Biochemist: A tyrosine on one of the target's helices marks this site, with an arginine one turn along. The target is a DUF2124 domain-containing protein from Methanosarcinaceae, and the binder is a 71-residue minibinder.

Target sequence: MEVINNANGIGGLLTSFRGLVKDSKKVMFIGTAGFCTPFAEIMAYVLRDTPIEVGFIPDIRNHEAKAIVSTPSGMQIGEDIDYHADTVVLLGGLAMPKMNIDVNDIKKNLEDILEGSDSTTVIGVCFQSMFDTQCWIGPVDFDYIIDSDMAVSTIKV

Starting binder: QSRKEELKRLVRQMISSLKRAQKEVEEMLEDDDDDDDEDLRMFLQWLQRNLETAKEAENDPDELMDVLNSQ

Here is the predicted structure of the unmutated complex.
């Protein structure tokens, strides 16, 4: 693993994210339905003026995928969409022990989401090295992890 | 579009979304008071810090711009 960028706060997180997905056609966030949805909306905001399609999948329920769309009030969850995408962003809340999500189910769902895409990217976004401490690195084939410990680092895996 | 206008729109989105995330996390902590919550409490502190930064930037967006450019 190699640290390729360091930045500060949520602004640093957003700048790093924008750089990693600039060539993506469709970005699918995967996170806990509760507190991760607003976080996915913040990250989607940096893509609001691009042709990049953005969606959100709650937990492991791929068929519940919904668009994240620009509105006058900001980015918000919209209508049901097809869950296939070329880029996936896994939010670290999924790996918290109290969520009790099996990493092997995540792996299977990722493979399904990415099926059919010629070029794919898997990005983790977490706090306090959650994916490392919960041993998701390896089982999940992350390309990059944006990890915040009061400072933001982008790690090539 | 100016970078300052983009930042103002981002700040409004950040405040709204971080408040909702904070509320969700606080509700989860009310339902559970054991050792499994340490990661969630640290995440709450991170949310609160970034919400405070966003609120300060609402009054003076140039300060957040400096933070974004500190690398």
């Amino acid at each position: 693993m190699e640290v390729i960028n360091n930045a500060n706060g949520i602004g640093g997180l957003l700048t790093s994210f924008r750089g990693l997905v600039k060539d993506s056609k469709k970005v699918m966030f995967i996170g806990t339905a509760g507190f991760c949805t607003p976080f996915a909306e913040i990250m989607a905001y940096v893509l609001r003026d691009t042709p990049i399609e953005v969606g959100f999948i709650p937990d492991i329920r791929n068929h519940e995928a919904k668009a994240i769309v620009s509105t006058p009030s900001g980015m918000q969850i919209g209508e049901d969409i097809d869950y296939h995408a070329d880029t996936v962003v896994l939010l670290g809340g999924l790996a918290m022990p109290k969520m009790n999500i099996d990493v092997n189910d995540i792996k299977k769902n990722l493979e399904d989401i990415l099926e059919g895409s010629d070029s794919t990217t898997v990005i983790g976004v977490c706090f306090q090295s959650m994916f490392d401490t919960q041993c998701w690195i390896g089982p999940v084939d992350f390309d990059y992890i944006i990890d915040s410990d009061m400072a933001v680092s982008t790690i090539k895996v | 579009q100016s970078r300052k206008e983009e930042l103002k729109r981002l700040v409004r989105q950040m405040i709204s979304s971080l408040k909702r995330a904070q509320k969700e996390v606080e509700e989860m902590l009310e339902d559970d008071d054991d050792d499994d919550d340490e990661d969630l409490r640290m995440f709450l502190q991170w949310l609160q810090r970034n919400l405070e930064t966003a609120k300060e930037a609402e009054n003076d967006p140039d300060e957040l711009m400096d933070v974004l450019n500190s690398q």

How do they meet?

Structural biologist: All structures and changes in binding here are computed predictions, with nothing measured at the bench. The binder's first helix runs from the target's Tyr45 and Arg48 past Ile42 and Pro38 to Phe35. Its second helix covers the target's Met96, Phe127 and Phe39, and its third touches Gly11. Each candidate is compared with the parent sequence, the best design so far.

Biochemist: What happens with isoleucine in place of both Leu7 and Glu24 in the binder?

Structural biologist: The candidate scores level with the parent sequence, which stays. Both positions are in the first helix. Neither side chain at 7 keeps a steady hold on the target, and Ile24 rests against the target's Gly34 and Phe35 as the glutamate does.

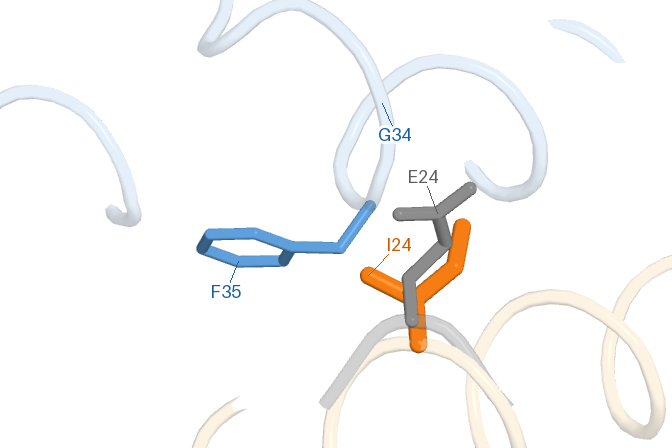
Isoleucine in place of Glu24 beside the target's Gly34 and Phe35, with the old side chain gray, the new one orange and target residues blue. Only one of the repeated predictions is pictured each time, with dashes for its possible hydrogen bonds; the description keeps to bonds found in a majority of the models.

Biochemist: And tyrosine in place of Leu68?

Structural biologist: Predicted affinity holds steady, so leucine stays. Either side chain on this third helix leans against the target's Gly11, and the ring finds no additional partner.

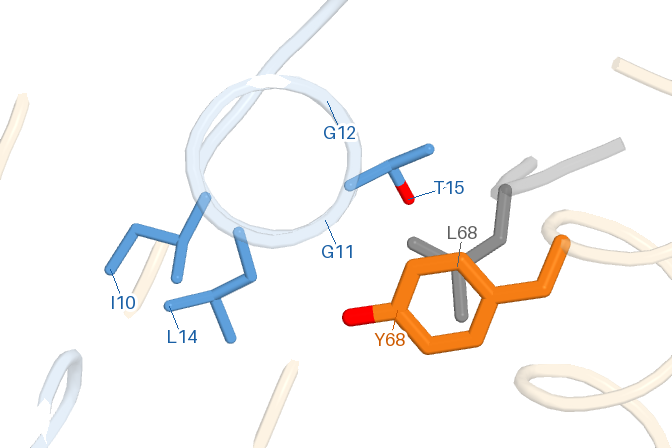
Tyrosine in place of Leu68, near the target's Ile10, Gly11, Leu14 and Thr15.

Biochemist: Arginine in place of Leu40?

Structural biologist: That scores below the parent sequence and is dropped. Leu40, in the second helix, lies against the target's Met96, whereas the arginine variant cannot be placed reliably. A positive charge probably suits neither that methionine nor the target's nearby Lys98.

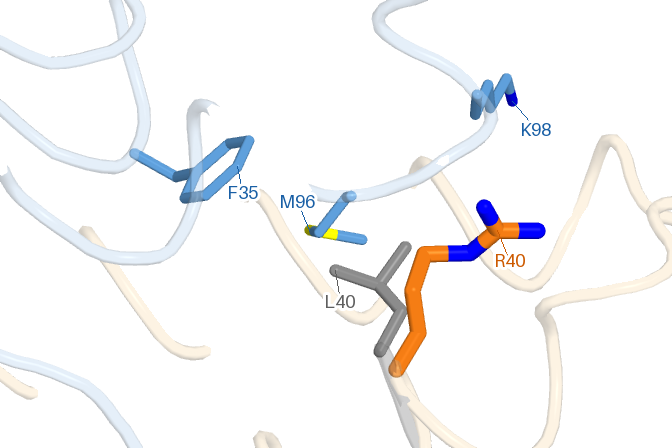
Arginine in place of Leu40, with the target's Phe35, Met96 and Lys98.

Biochemist: What about histidine in place of Leu40, with tyrosine in place of Ser17?

Structural biologist: Predicted affinity falls, and neither is kept. The small Ser17, in the first helix, fits against the target's Pro38 and Ile42. A tyrosine might crowd them, or histidine might cover the target's Met96 poorly, but the pose is uncertain and the effects cannot be separated.

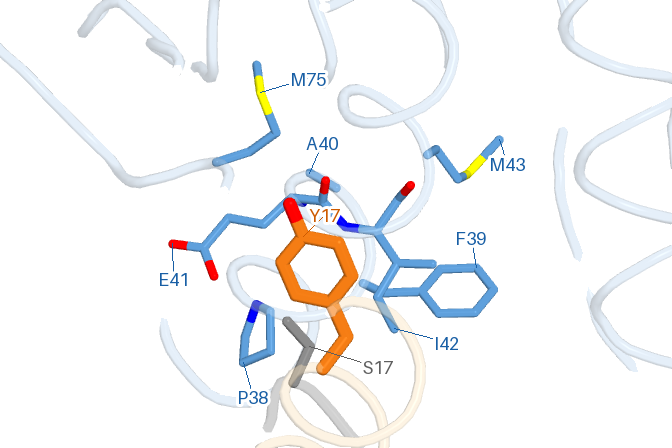
Tyrosine in place of Ser17, overlaid on the parent's pose near the target's Pro38, Glu41 and Ile42.

Biochemist: Glutamine in place of Arg9, and methionine in place of Trp46?

Structural biologist: Together they score about the same as the parent sequence and are not adopted. Gln9 keeps the first helix's contact with the target's Tyr45 and adds a hydrogen bond to it. In the second helix, Met46 retains the target's Phe39, Phe127 and Met150, but gives up tryptophan's contact with Ile10 and hydrogen bond to Ser148. Gains and losses may cancel.

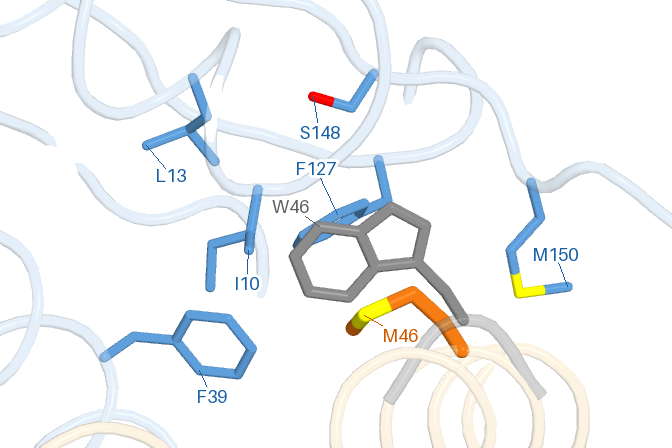
Methionine in place of Trp46, among the target's Ile10, Phe39, Phe127, Ser148 and Met150.

Biochemist: Asparagine in place of Glu24?

Structural biologist: There is no real change in predicted affinity, and glutamate stays. Asn24 still touches the target's Gly34 and Phe35, adding a hydrogen bond to the Gly34 backbone. With isoleucine also tolerated, this position seems permissive.

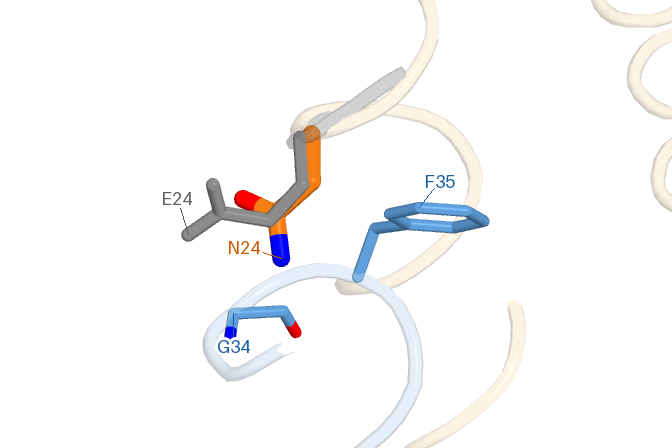
Asparagine in place of Glu24, beside the target's Gly34 and Phe35.

Biochemist: Suppose valine goes in place of both Glu6 and Phe43.

Structural biologist: The pair scores below the parent sequence and is set aside. Glu6, early in the first helix, forms a salt bridge with the target's Arg48. Phe43, in the second, nestles among the target's Phe35, Met96 and Phe127. Valine has neither the charge nor the reach, so either loss could explain why no dependable pose emerges.

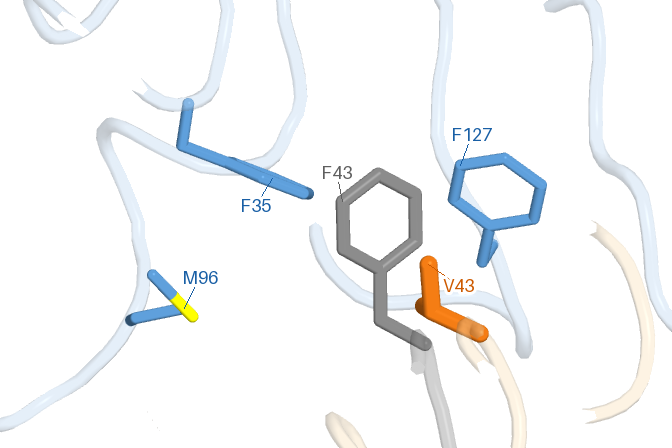
Valine in place of Phe43, facing the target's Phe35, Met96 and Phe127.

Biochemist: Phenylalanine in place of Met14?

Structural biologist: Predicted affinity rises, and this becomes the parent sequence. From the middle of the first helix, methionine reaches only the target's Ile10, while the ring also meets Pro38, Phe39 and Ile42. It appears to fill that hydrophobic patch more completely. The binder shifts as well, with its Gln13 and Ser17 leaving the target's Ile42.

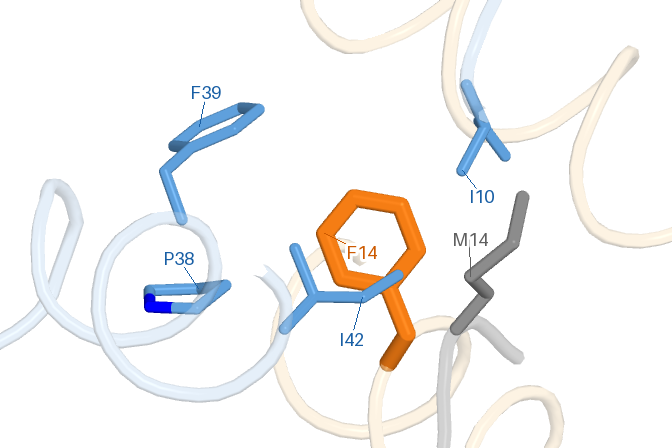
Phenylalanine in place of Met14, among the target's Ile10, Pro38, Phe39 and Ile42.

Biochemist: Then aspartate in place of Phe14, with tyrosine in place of Trp46?

Structural biologist: This scores far below the parent sequence, so both aromatics stay. No trustworthy pose remains. Aspartate would put a charge in the hydrophobic patch, a likely cost. Tyrosine might also disturb Trp46's fit against the target's Phe39 and Phe127, or its hydrogen bond to the Ser148 backbone.

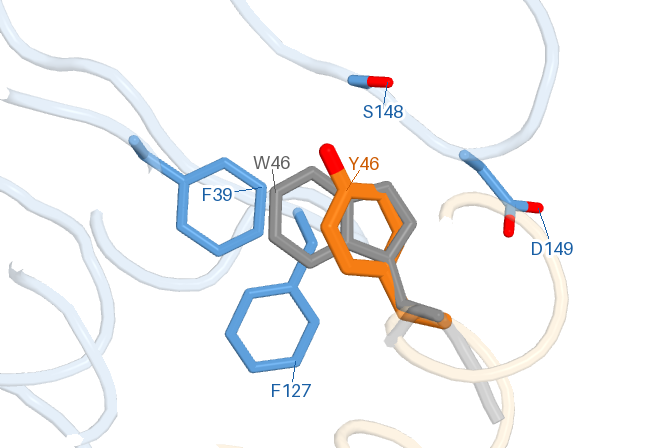
Tyrosine in place of Trp46, overlaid on the parent's pose near the target's Phe39, Phe127 and Ser148.

Biochemist: Tyrosine in place of Gln13, and proline in place of Ala21?

Structural biologist: Predicted affinity falls steeply, and both are discarded. Gln13 hydrogen-bonds to the target's Glu41 and Met75 backbone, and Ala21 touches its Phe35. Tyrosine may not fit that polar spot, and proline tends to break helices. With the pose unresolved, either could be responsible.

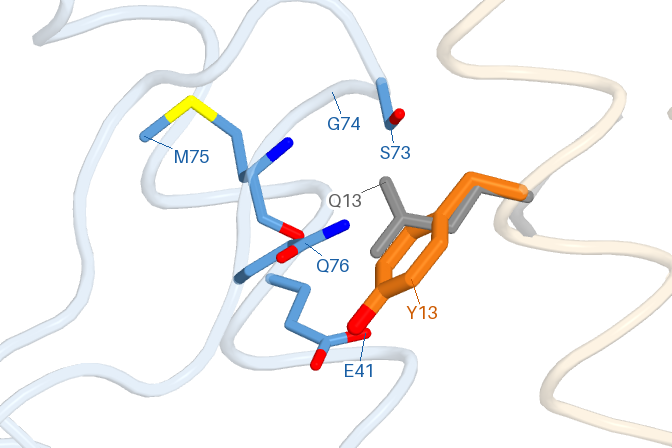
Tyrosine in place of Gln13, overlaid on the parent's pose near the target's Glu41, Met75 and Gln76.

Biochemist: Tryptophan in place of Glu6?

Structural biologist: On its own, it scores far below the parent sequence. Glu6, which stays, now hydrogen-bonds to the target's Tyr45 besides pairing with Arg48. The bulky, neutral ring cannot make that salt bridge, which may be why the binder finds no clear placement.

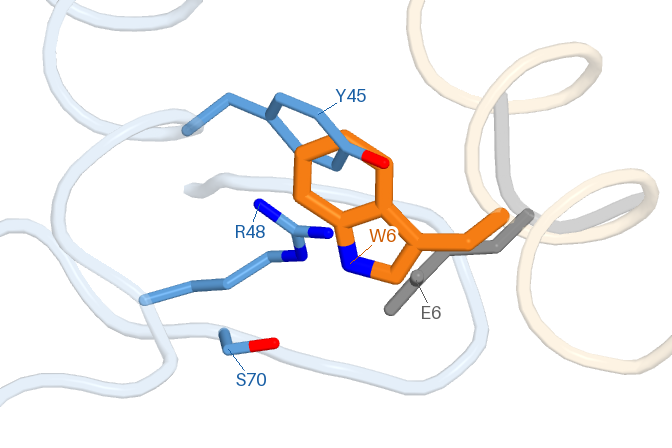
Tryptophan in place of Glu6, overlaid on the parent's pose beside the target's Tyr45 and Arg48.

Biochemist: How does tyrosine fare in place of Asp39?

Structural biologist: The fall in predicted affinity is large, so aspartate remains. It sits near the start of the second helix, against the target's Pro97. The variant's pose is unreliable, though a ring may simply be too big beside that loop.

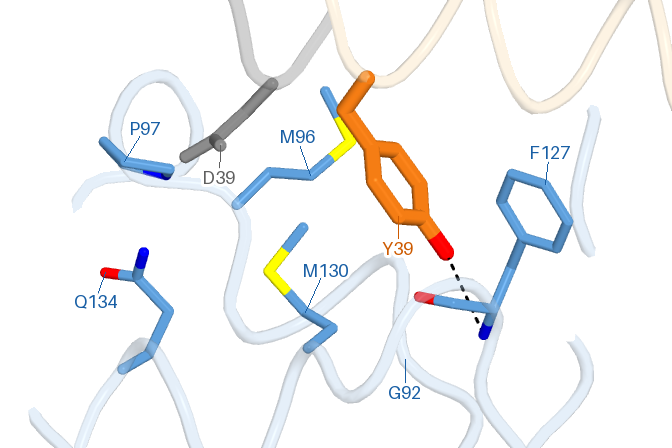
Tyrosine in place of Asp39, near the target's Met96, Pro97, Phe127 and Met130.

Biochemist: Alanine in place of Leu10?

Structural biologist: This candidate scores far above the parent sequence and replaces it. Leucine touches the target's Ile42 and Tyr45, and alanine keeps only Tyr45. Further along the first helix, however, Ser17 gains a hydrogen bond to the target's Glu41, and Leu18 reaches its Pro38. Removing bulk probably lets the whole helix seat better.

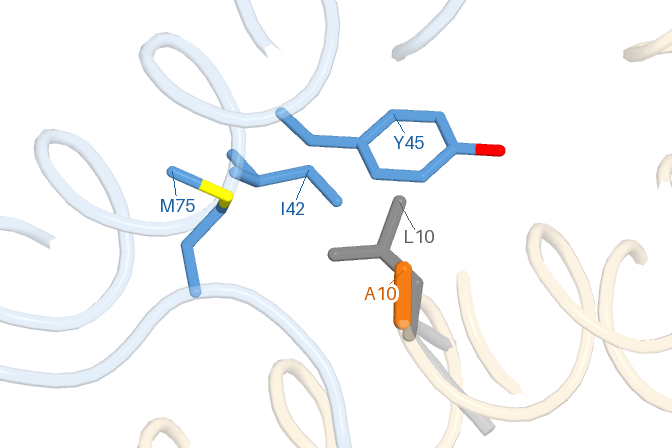
Alanine in place of Leu10, near the target's Ile42, Tyr45 and Met75.

Biochemist: With that background, what about tyrosine in place of Glu6?

Structural biologist: Predicted affinity falls sharply, and glutamate stays. Tyr6 lies against the target's Tyr45, but the salt bridge to Arg48 is gone, as is one between the binder's Arg3 and the target's Asp49. Taken with the valine and tryptophan candidates, this suggests the charge matters here.

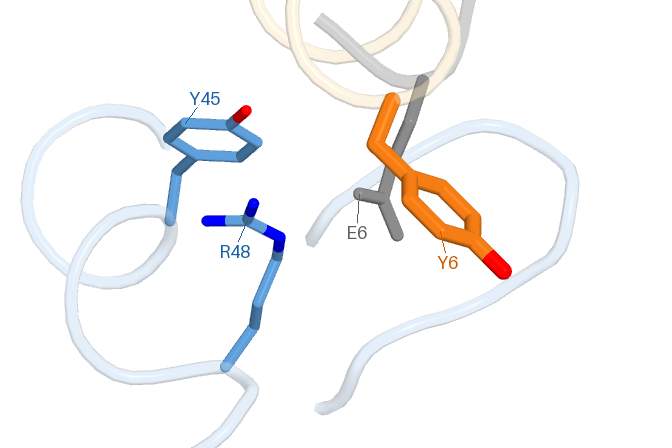
Tyrosine in place of Glu6, beside the target's Tyr45 and Arg48.

Biochemist: Isoleucine in place of Leu7, this time alone?

Structural biologist: It scores far below the parent sequence and is not kept. Leu7 now lies against the target's Tyr45, with a hydrogen bond from its backbone, whereas isoleucine only grazes Tyr45 and Arg48. The binder's Glu6 also loses the target's Arg48, and Phe14 loses Phe39. Branching close to the backbone seems to matter now that this position belongs to the interface, although it was tolerated earlier.

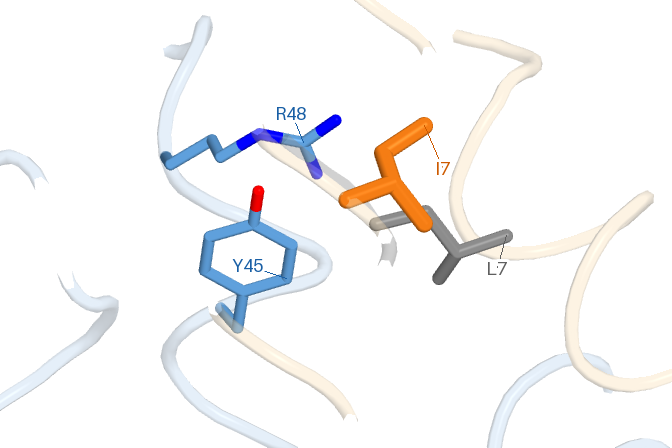
Isoleucine in place of Leu7, next to the target's Tyr45 and Arg48.

Biochemist: Asparagine in place of Gln13, with glutamate in place of Thr53?

Structural biologist: Predicted affinity rises, and both enter the parent sequence. The shorter Asn13 keeps the hydrogen bond to the target's Met75 backbone and adds bonds to Glu41 and Gln76. In the second helix, Glu53 trades the target's Met150 for Gly9, stays against Ile10 and hydrogen-bonds to its backbone. Both add polar contacts, so neither can take sole credit.

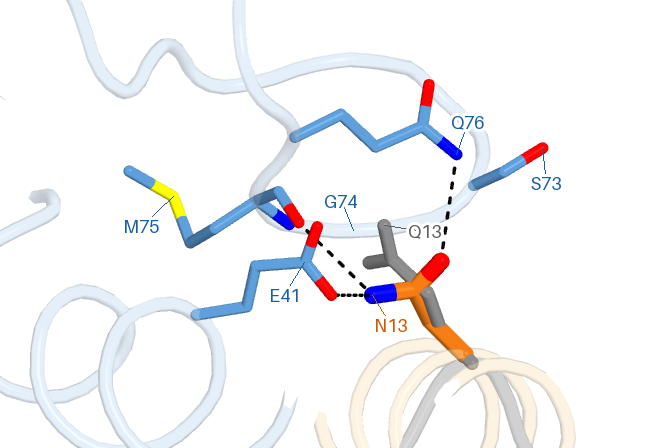
Asparagine in place of Gln13, among the target's Glu41, Gly74, Met75 and Gln76.

Biochemist: Glutamate in place of Leu7?

Structural biologist: The candidate scores far below the parent sequence, which keeps leucine. Glu7 gives up the target's Tyr45 for a salt bridge with Arg48, while the binder's Glu6 loses that same arginine and Asn13 loses the target's Glu41. The bridge appears merely to move, at the expense of leucine's fit.

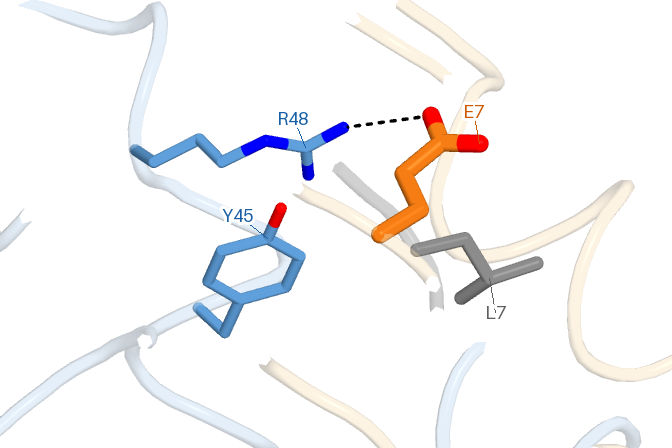
Glutamate in place of Leu7, next to the target's Tyr45 and Arg48.

Biochemist: Tyrosine in place of Leu18?

Structural biologist: Predicted affinity falls a long way, so Leu18 stays. It spans the target's Pro38 and Phe39, while tyrosine keeps only Phe39. The binder's Glu24 also leaves the target's Phe35, and its Asp39 lets go of Met96 and the Lys98 backbone. The larger ring may be prying that end of the interface apart.

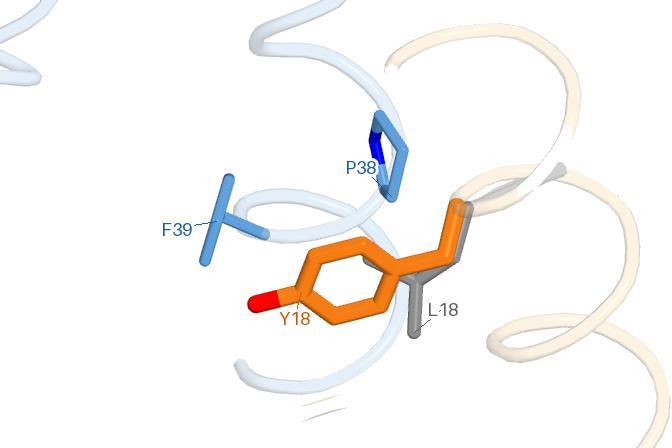
Tyrosine in place of Leu18, facing the target's Pro38 and Phe39.

Biochemist: Asparagine in place of Gln71?

Structural biologist: The two score about alike, and glutamine is retained. At the binder's C-terminus it touches the target's Thr15, while asparagine just brushes Arg18. This peripheral contact seems to count for little.

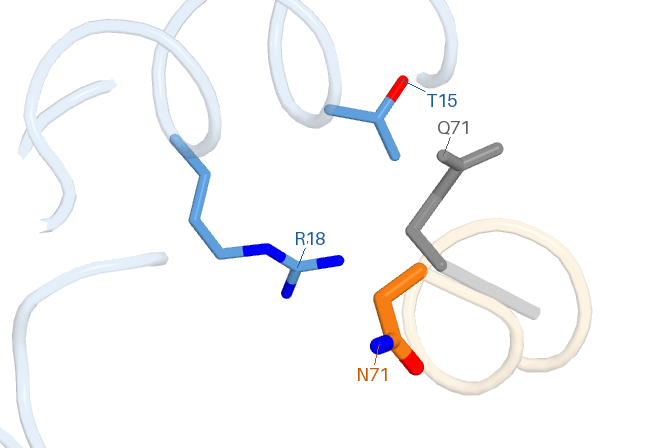
Asparagine in place of Gln71, near the target's Thr15 and Arg18.

Biochemist: Which design comes out best overall?

Structural biologist: The one carrying Ala10, Asn13, Phe14 and Glu53. It scores far above the starting binder, and its interface is predicted with confidence.

Final binder: QSRKEELKRAVRNFISSLKRAQKEVEEMLEDDDDDDDEDLRMFLQWLQRNLEEAKEAENDPDELMDVLNSQ

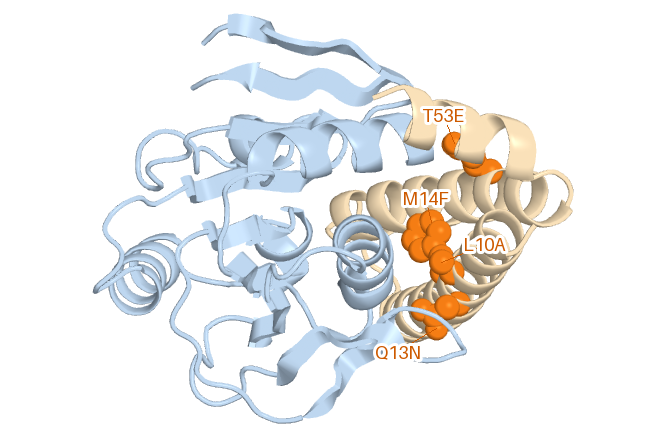
The final complex, with the target pale blue, the binder pale orange and side chains that differ from the start as orange spheres.

Biochemist: So what does this target want from a binder?

Structural biologist: The predictions favor a hydrophobic center with closely fitted side chains. The binder's Phe14 covers the target's Ile10, Pro38, Phe39 and Ile42, with Leu18 alongside. Its Leu40, Phe43 and Trp46 share the surface formed by the target's Phe35, Phe39, Met96 and Phe127. Against the target's Tyr45, they favor leucine at binder position 7 and a small residue at 10.

Around that center, they favor glutamate at 6 for the target's Arg48, and small polar residues at 13 and 17 for its Glu41. Glu53 bonds to the target's Ile10 backbone, though its benefit is seen only together with Asn13. Binder positions 24, 68 and 71 look tolerant.

The predictions argue against large aromatics at binder positions 6, 18 and 39, isoleucine or glutamate at 7 once it meets the target's Tyr45, and arginine at 40. A charge at 14 and proline at 21 are also suspect, though each appears only alongside another substitution.